# Mutating a nanobody against a Paenibacillus replication termination protein

The surface this nanobody covers on the Paenibacillus replication termination protein is mostly helical. A stretch of helix near the C-terminus presents methionine, phenylalanine and leucine among charged side chains, and residues from the N-terminus and the middle of the chain complete the patch.

Target sequence: MAFLIGQRPFIKLYILHILDQRQSYGLEMISEVKRYLKEEGYTPPQSEIYRGLNELVTAGIIETTHRIKKDHNGSTGDFQEIILYKYTIDGRQKAEMFKREVKLELDRCIGMLKQARKDNFK

Starting nanobody (VHH): QVQLQESGGGLVQAGGSLRLSCAASGNISGIKYMGWYRQAPGKEREFVAGIYSELTAYADSVKGRFTISRDNAKNTVYLQMNSLKPEDTAVYYCAAGPDVTTTPYWGQGTQVTVSS

A model of the two together, with the target as the first chain:
């Protein structure tokens, strides 16, 4: 058992929180996670956010959809691909199992940190 | 490494029952999630049921008919399948991992065939 919750499960929790509300894409998710945690002084590495996304895709919890849109600069050959993420048909049920286990781990971590403050400081 | 050994598949008439078993062995100390998936010919593998600590989840198509359970002493997960229908025909795969969000270890699969 790790001392505290790992960064990867923590980031996955926020990824799933965002997707509970809407389909989203990688850059938006990075911005949202940073915004949620800015006040606590945590800035997750971009690589950890994409690793979390990739693991959730590989686990069959979320899936990708591609959007192609034409560049508005007037060129007929310019396209942008936007990768969206959304839950798979069974992904929400699997995500709820994960979230409940993460909650138990968060409660353990909170309890340990509170006890340390109580025992060692006034 | 984790090895998963499935058993209990077979041929059964519609309305009948089967009980699948999956025993885990090897380096299993970090395994908290076990589950069942199935794949019919020409279809993608789909989730059937999972157990994570004391938490269970079921695909809508099997709720009320299938029950997942776990014997921690034997490191074995079971799938009790009741009121079987021809559409339940598939190869059933056991899966195990540290949690439901990581790539699982897979069993070899066991065939379940439900005749009308």

Every structure and effect described here comes from a computational model, so treat them as plausible predictions that no experiment has checked.

Numbering runs sequentially along each chain and follows no antibody scheme. Mutations are always in the binder, and each design is built on and compared with the reference, meaning the best design so far. The first reference is the starting nanobody, which the model cannot place on the target with confidence.

## 1. Ala57Leu + Asp99Tyr

Owing to Ala57Leu + Asp99Tyr, the complex is predicted to strengthen. A defined pose appears, with Leu57 in CDR2 resting against target Gln93, Lys94 and Met97, and Tyr99 in CDR3 against target Pro9, Phe98, Glu101 and Glu105.

Both mutations add nonpolar surface, and the second also removes a negative charge from a position that now faces two glutamates. Either could help, and this design cannot separate them. Both carry forward in the new reference.

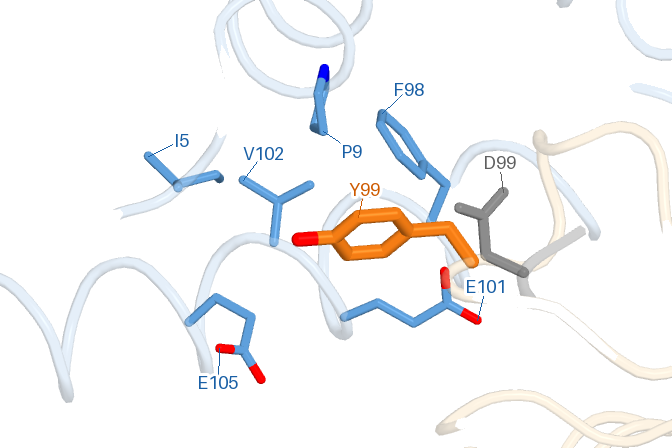
Asp99Tyr near target Pro9, Phe98, Glu101 and Glu105, with the old side chain gray, the new one orange and target residues blue. The close-ups each come from a single predicted structure, whose polar contacts are dashed; the discussion ignores those that don't recur across predictions.

## 2. Leu55Arg

Within the binder, the Leu55Arg change sharply decreases predicted affinity for the target. Leu55 in CDR2 lies against target Arg100, Glu101 and Leu104, whereas the arginine variant has no reliable pose. Leucine can cover both a hydrophobic neighbour and the carbon stems of charged ones. Arginine probably spoils that fit and brings its own positive charge close to target Arg100.

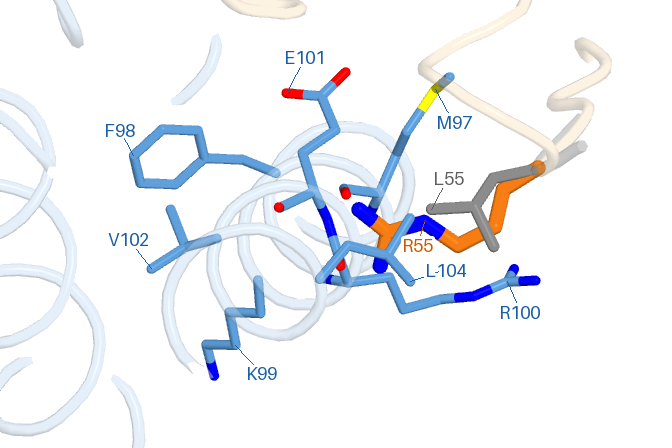
Leu55Arg overlaid on the reference pose, near target Met97, Arg100, Glu101 and Leu104.

## 3. Leu55Lys

Under Leu55Lys, predicted affinity goes down steeply. The model again fails to settle on a pose, so nothing dependable replaces the leucine's contacts with target Arg100, Glu101 and Leu104. Lysine is slimmer than arginine but fares similarly, which suggests that a long cationic side chain is unsuitable here despite the nearby glutamate.

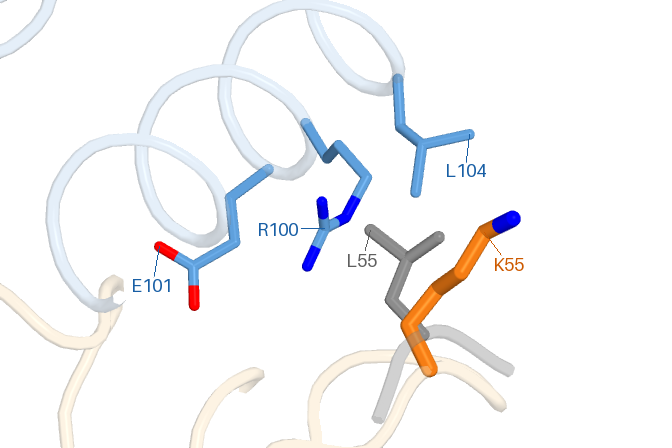
Leu55Lys beside target Arg100, Glu101 and Leu104.

## 4. Tyr33Arg + Ile51Ser + Tyr52Leu + Ala59Gly

Next comes Tyr33Arg + Ile51Ser + Tyr52Leu + Ala59Gly, and the result is predicted to be a far looser binder than the reference. Its placement becomes uncertain.

In the reference, Tyr33 in CDR1 touches target Met97, while Tyr52 in CDR2 lies on target Glu101 and Leu104 and hydrogen-bonds to target Glu105. Binder Ile51 only grazes that methionine, and binder Ala59 has no stable contact. Losing two interface rings is a plausible cause, but the blame cannot be divided among four mutations.

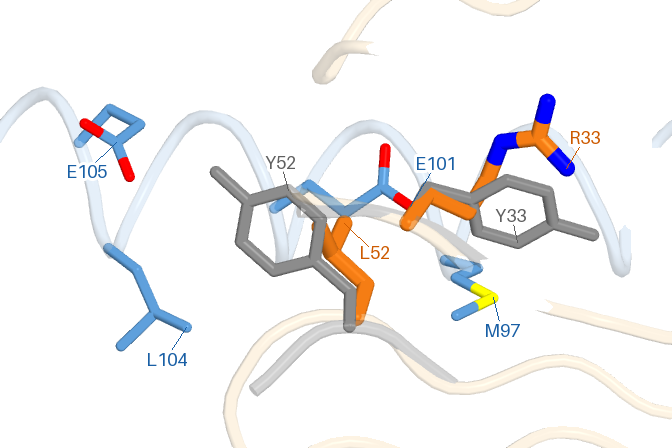
Tyr52Leu and Tyr33Arg overlaid on the reference pose, with target Met97, Glu101, Leu104 and Glu105.

## 5. Val100Ile

Once Val100Ile is made, the modelled interaction is greatly strengthened. Valine at this CDR3 position contacts target Met97, Phe98 and Glu101, with a backbone hydrogen bond to the glutamate. Isoleucine keeps all of that and also reaches target Lys94.

The extra carbon probably fills spare room in a largely nonpolar spot while preserving valine's branched shape. Ile100 carries forward in the new reference.

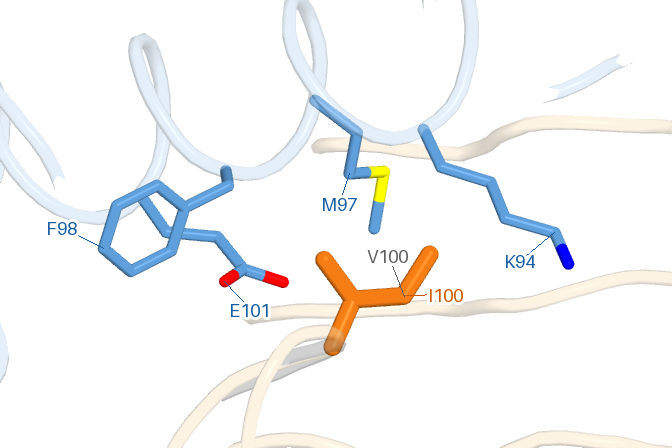
Val100Ile among target Lys94, Met97, Phe98 and Glu101.

## 6. Ile100Glu

Owing to Ile100Glu, the predicted complex weakens severely. The isoleucine's seat among target Lys94, Met97, Phe98 and Glu101 gives way to an unresolved pose. A carboxylate is costly to bury against methionine and phenylalanine, and target Glu101 may repel it. Any attraction to the neighbouring lysine seems too small to compensate.

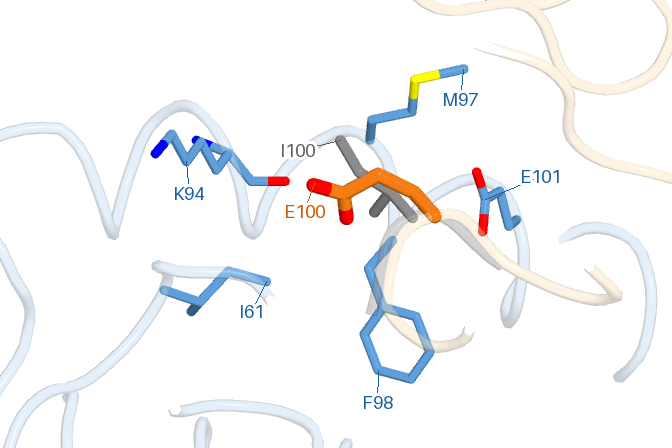
Ile100Glu with target Ile61, Lys94, Met97, Phe98 and Glu101.

## 7. Ile28Thr + Glu54Asp + Leu55Ile + Ile100Phe

Within the binder, the combination Ile28Thr + Glu54Asp + Leu55Ile + Ile100Phe increases predicted affinity. Binder positions 28 and 54 make no lasting target contact before or after. Ile55 keeps the leucine's current contacts with target Met97 and Arg100 but lets go of target Glu101 and Leu104.

Phe100 extends to target Ala59 and Ile61, retaining target Lys94, Met97 and the backbone bond to Glu101, though it stops packing against target Phe98 and Glu101. Nearby, binder Thr101 trades target Leu56 and Ile61 for Ala59, and binder Thr102 gains hydrogen bonds to target Lys12 and Glu55. Binder Asp60 loses its bond to target Gln93.

A larger ring bridging two hydrophobic parts of the target is an appealing explanation, but no mutation is isolated here. All four carry forward in the new reference.

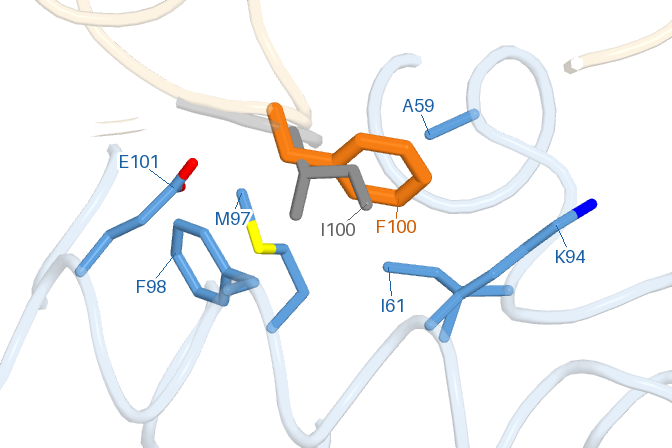
Ile100Phe surrounded by target Ala59, Ile61, Lys94, Met97, Phe98 and Glu101.

## 8. Thr56Leu + Tyr58Asp

Under Thr56Leu + Tyr58Asp, predicted affinity goes down. Binder position 56 merely brushes target Met97 as either threonine or leucine. Binder Tyr58 makes a backbone hydrogen bond to target Gln93, which dwindles to a faint contact with aspartate.

Aspartate has the same backbone atoms, so the lost bond suggests a small shift in this part of CDR2. Either mutation could cause it.

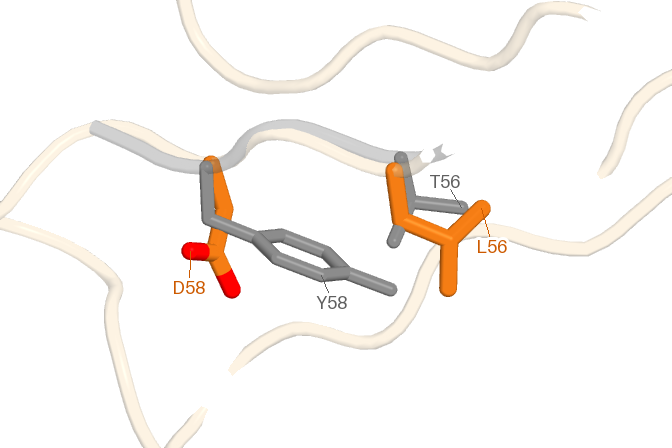
Tyr58Asp and Thr56Leu, with no target residue close enough to be drawn.

## 9. Ile55Gln

With Ile55Gln under evaluation, the model gives a much looser binder than the reference. Glutamine still touches target Arg100 but loses target Met97. Elsewhere, binder Lys32 is no longer close to the like charge of target Arg108, which brings no apparent rescue.

Glutamine is neutral, so charge alone cannot explain the sensitivity of binder position 55. Together with the arginine and lysine results, this points to a need for compact hydrophobic packing.

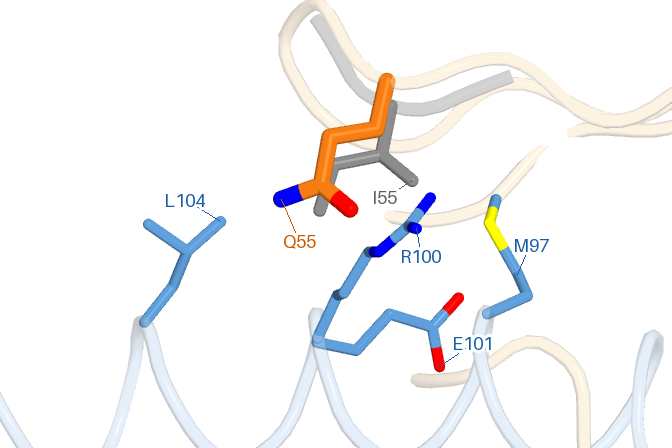
Ile55Gln near target Met97, Arg100, Glu101 and Leu104.

## 10. Ile55Leu + Tyr99Thr

Once Ile55Leu + Tyr99Thr is introduced, the predicted interaction is badly undermined, and no convincing pose remains. In the reference, Ile55 contacts target Met97 and Arg100, and Tyr99 spans target Pro9, Phe98, Glu101, Val102 and Glu105.

Earlier references accommodate leucine at binder position 55, so suspicion falls mainly on threonine, which is too short to cover what the ring covers. That is an inference, since the two change together.

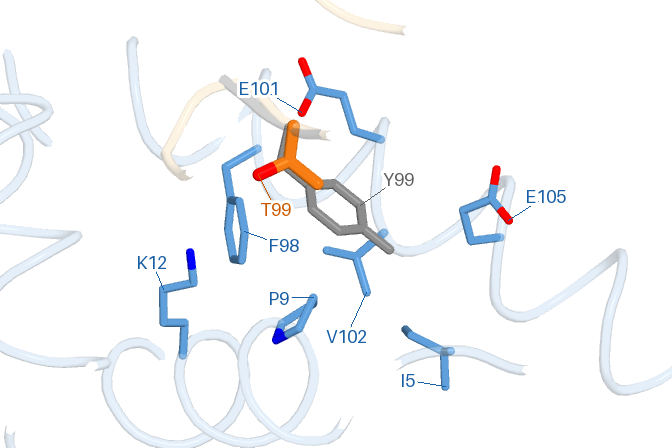
Tyr99Thr facing target Pro9, Phe98, Glu101, Val102 and Glu105.

## 11. Thr102Asp

With Thr102Asp, the complex is expected to stay about as stable as before. Threonine at this CDR3 position hydrogen-bonds to target Lys12 and Glu55. Aspartate loses both bonds and places its negative charge near that glutamate.

The contacts look less favorable and do not explain the neutral result. Perhaps these bonds add little over bonds to water. The reference keeps Thr102.

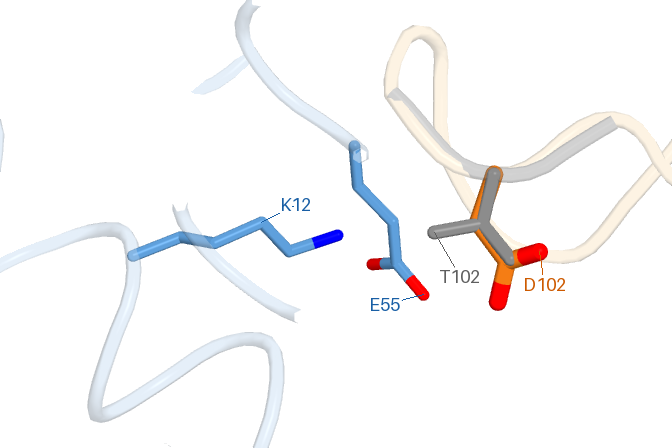
Thr102Asp beside target Lys12 and Glu55.

## 12. Ile55Thr + Thr56Ser + Tyr99Arg + Thr101Val

Within the binder, Ile55Thr + Thr56Ser + Tyr99Arg + Thr101Val greatly decreases predicted affinity, leaving the pose undetermined. The mutations remove Ile55 from target Met97 and Arg100, trim the marginal Thr56, and replace the broadly packed Tyr99 ring with a flexible cation.

Binder Thr101 sits against target Lys12, Ala59 and Phe98 and hydrogen-bonds to the lysine. Valine mimics its shape but has no hydroxyl. With several contacts disturbed at once, no single cause can be assigned.

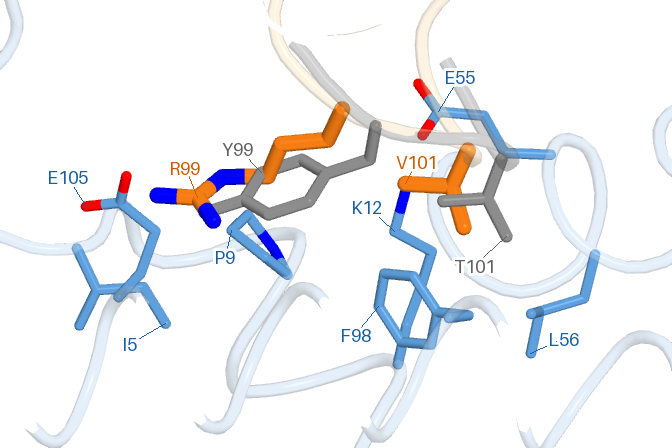
Thr101Val and Tyr99Arg overlaid on the reference pose, near target Pro9, Lys12, Leu56, Phe98 and Glu105.

## 13. Tyr52Leu

Under Tyr52Leu alone, predicted affinity drops sharply, and the model can no longer position the nanobody reliably. Tyrosine offers a flat face to target Glu101 and Leu104 and a hydrogen bond to target Glu105. Leucine is hydrophobic but has neither the ring nor the hydroxyl, and this design cannot say which matters more. The same mutation may account for much of the loss in design 4.

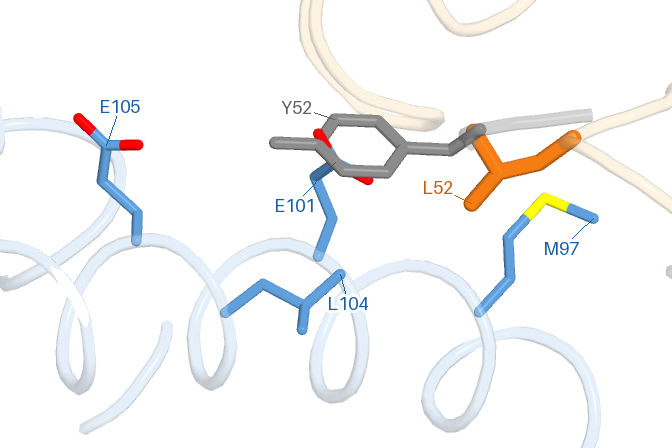
Tyr52Leu with target Met97, Glu101, Leu104 and Glu105.

## 14. Gly50Gln

Here the mutation is Gly50Gln, and the computed result is a far weaker binder than the reference. Gly50 in CDR2 makes only glancing contact with target Met97, yet the glutamine variant has no dependable pose.

Glycine's value may be the space it leaves. A longer side chain could crowd the target's methionine or the binder residues around it, although the contacts do not establish a clash.

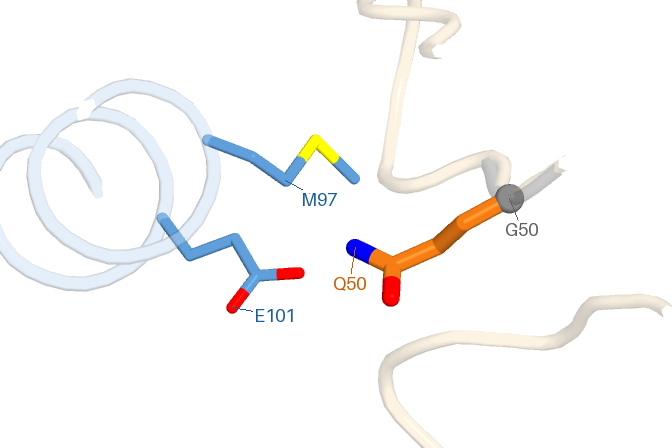
Gly50Gln overlaid on the reference pose, near target Met97 and Glu101.

## 15. Gly50Asn + Ser53Gly + Ile55Thr + Phe100Leu

Once Gly50Asn + Ser53Gly + Ile55Thr + Phe100Leu is in place, the modelled interaction is heavily undermined and its geometry becomes unclear. In the reference, Gly50 and Ser53 just skim target Met97 and Leu104 respectively, Ile55 covers target Met97 and Arg100, and Phe100 reaches from that methionine to target Ala59 and Ile61.

Added bulk at binder position 50 and polarity at 55 both echo earlier losses. This design therefore says little about leucine at binder position 100.

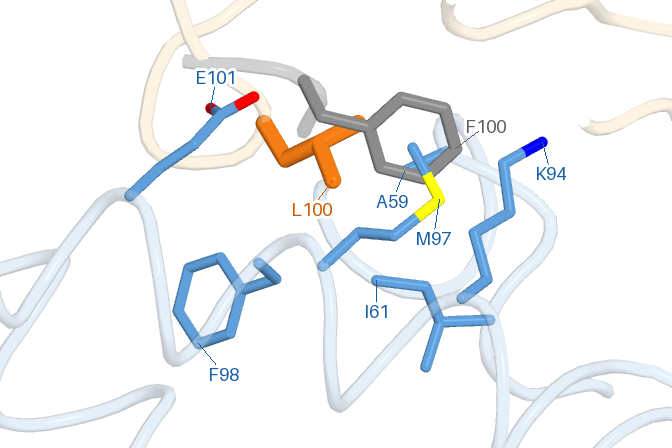
Phe100Leu among target Ala59, Ile61, Lys94, Met97, Phe98 and Glu101.

## 16. Lys32Arg + Leu57Tyr + Tyr99Ser + Thr103Ala

Owing to Lys32Arg + Leu57Tyr + Tyr99Ser + Thr103Ala, the predicted complex weakens drastically, with no trustworthy pose. In the reference, Lys32 in CDR1 forms a salt bridge with target Glu105 while lying near target Arg108. Leu57 fits against target Gln93, Lys94 and Met97, and Thr103 has no consistent contact.

Arginine preserves the charge at binder position 32, but tyrosine may overfill position 57, and serine strips the ring from position 99. Their individual effects cannot be read from this design.

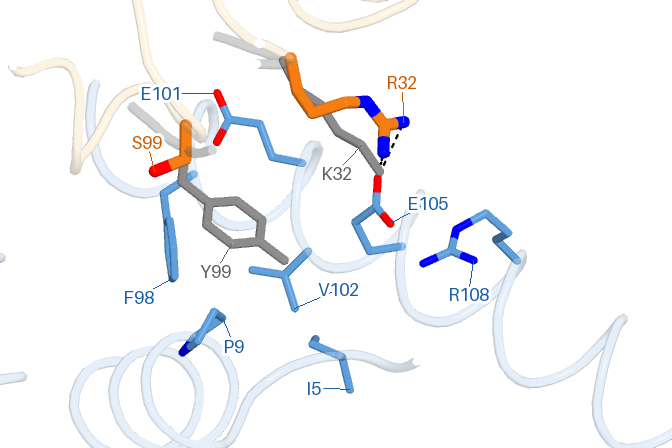
Tyr99Ser and Lys32Arg with target Pro9, Phe98, Glu101, Glu105 and Arg108.

## 17. Thr101Ser

Within the binder, the Thr101Ser change lowers predicted affinity. Serine retains the hydrogen bond to target Lys12 and the packing against target Lys12 and Phe98, but no longer touches target Ala59. The two side chains differ by one methyl group, so that small piece of nonpolar contact probably matters. The methyl may also help orient the hydroxyl.

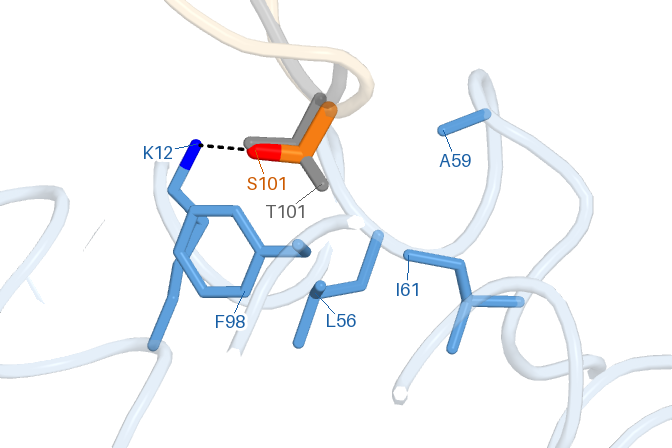
Thr101Ser near target Lys12, Leu56, Ala59, Ile61 and Phe98.

## 18. Lys32Asn + Phe100Thr

Under Lys32Asn + Phe100Thr, predicted affinity declines. Asn32 makes no steady contact, giving up the salt bridge to target Glu105 along with the proximity to target Arg108. Thr100 keeps the backbone bond to target Glu101 and packs against target Met97, Phe98 and Glu101, much as valine does, but loses target Ala59, Ile61 and Lys94.

Binder Thr101 also shifts from target Ala59 to Leu56, and binder Tyr99 loses target Val102. The missing salt bridge, the reduced packing or both could explain the decline.

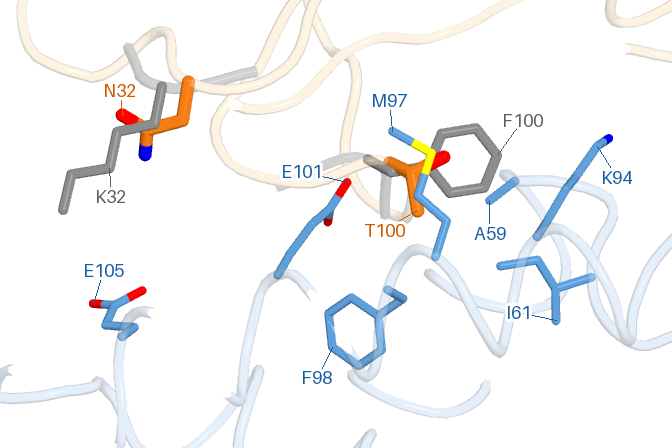
Phe100Thr and Lys32Asn with target Ala59, Ile61, Lys94, Met97, Phe98, Glu101 and Glu105.

## 19. Tyr99Ser

Tested by itself, Tyr99Ser gives a binder predicted to be much looser than the reference. Serine hydrogen-bonds to target Glu101, but the ring's packing against target Pro9, Phe98, Glu101, Val102 and Glu105 disappears. Binder Thr102 also loses its bonds to target Lys12 and Glu55.

A new hydrogen bond seems a poor substitute for broad aromatic contact. That reading also fits the designs with threonine, arginine or serine here alongside other mutations.

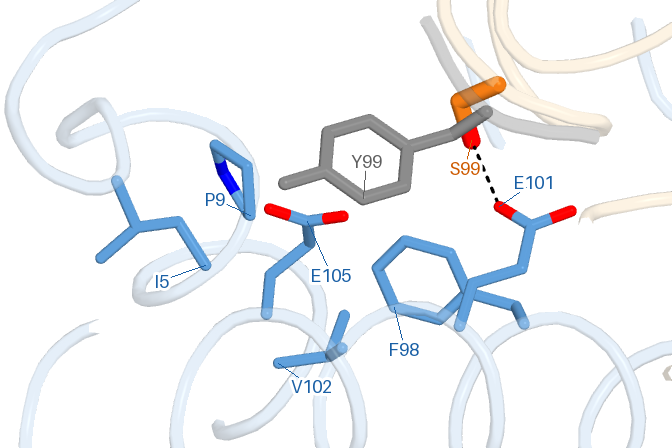
Tyr99Ser facing target Pro9, Phe98, Glu101, Val102 and Glu105.

## What this target wants from a binder

The best design overall is design 7, which differs from the start by Ile28Thr + Glu54Asp + Leu55Ile + Ala57Leu + Asp99Tyr + Val100Phe. It is predicted to bind far better than the starting nanobody, although confidence in its interface is only moderate.

Final sequence: QVQLQESGGGLVQAGGSLRLSCAASGNTSGIKYMGWYRQAPGKEREFVAGIYSDITLYADSVKGRFTISRDNAKNTVYLQMNSLKPEDTAVYYCAAGPYFTTTPYWGQGTQVTVSS

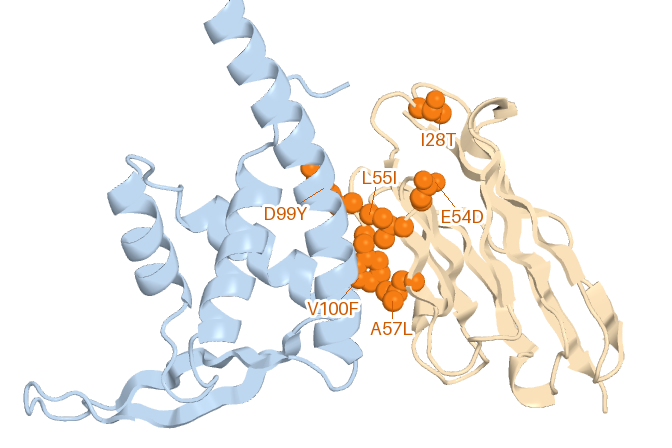
The whole final complex, with the target pale blue, the binder pale orange and side chains that differ from the start as orange spheres.

The predictions favor hydrophobic coverage of the helix bearing target Met97 and Phe98. Binder Tyr33, Ile55, Leu57 and Phe100 gather around the methionine, and framework Phe47 adds contact with target Lys94. Binder position 55 does best with leucine or isoleucine. At binder position 100, isoleucine clearly beats valine, while the support for phenylalanine comes from a combined design.

The model also favors tyrosine at binder positions 52 and 99, where the rings meet both nonpolar residues and glutamates, along with glycine at 50 and threonine at 101. Binder Lys32's salt bridge and Tyr58's backbone bond look useful, though neither is tested alone. Binder position 102 is more forgiving and accepts aspartate.

The changes to avoid, according to these predictions, are long polar or charged side chains at binder position 55, a carboxylate at 100, added bulk at 50, and loss of either tyrosine at 52 or 99. Although the target surface carries many charges, the modelled interface appears to depend most on close nonpolar and aromatic packing.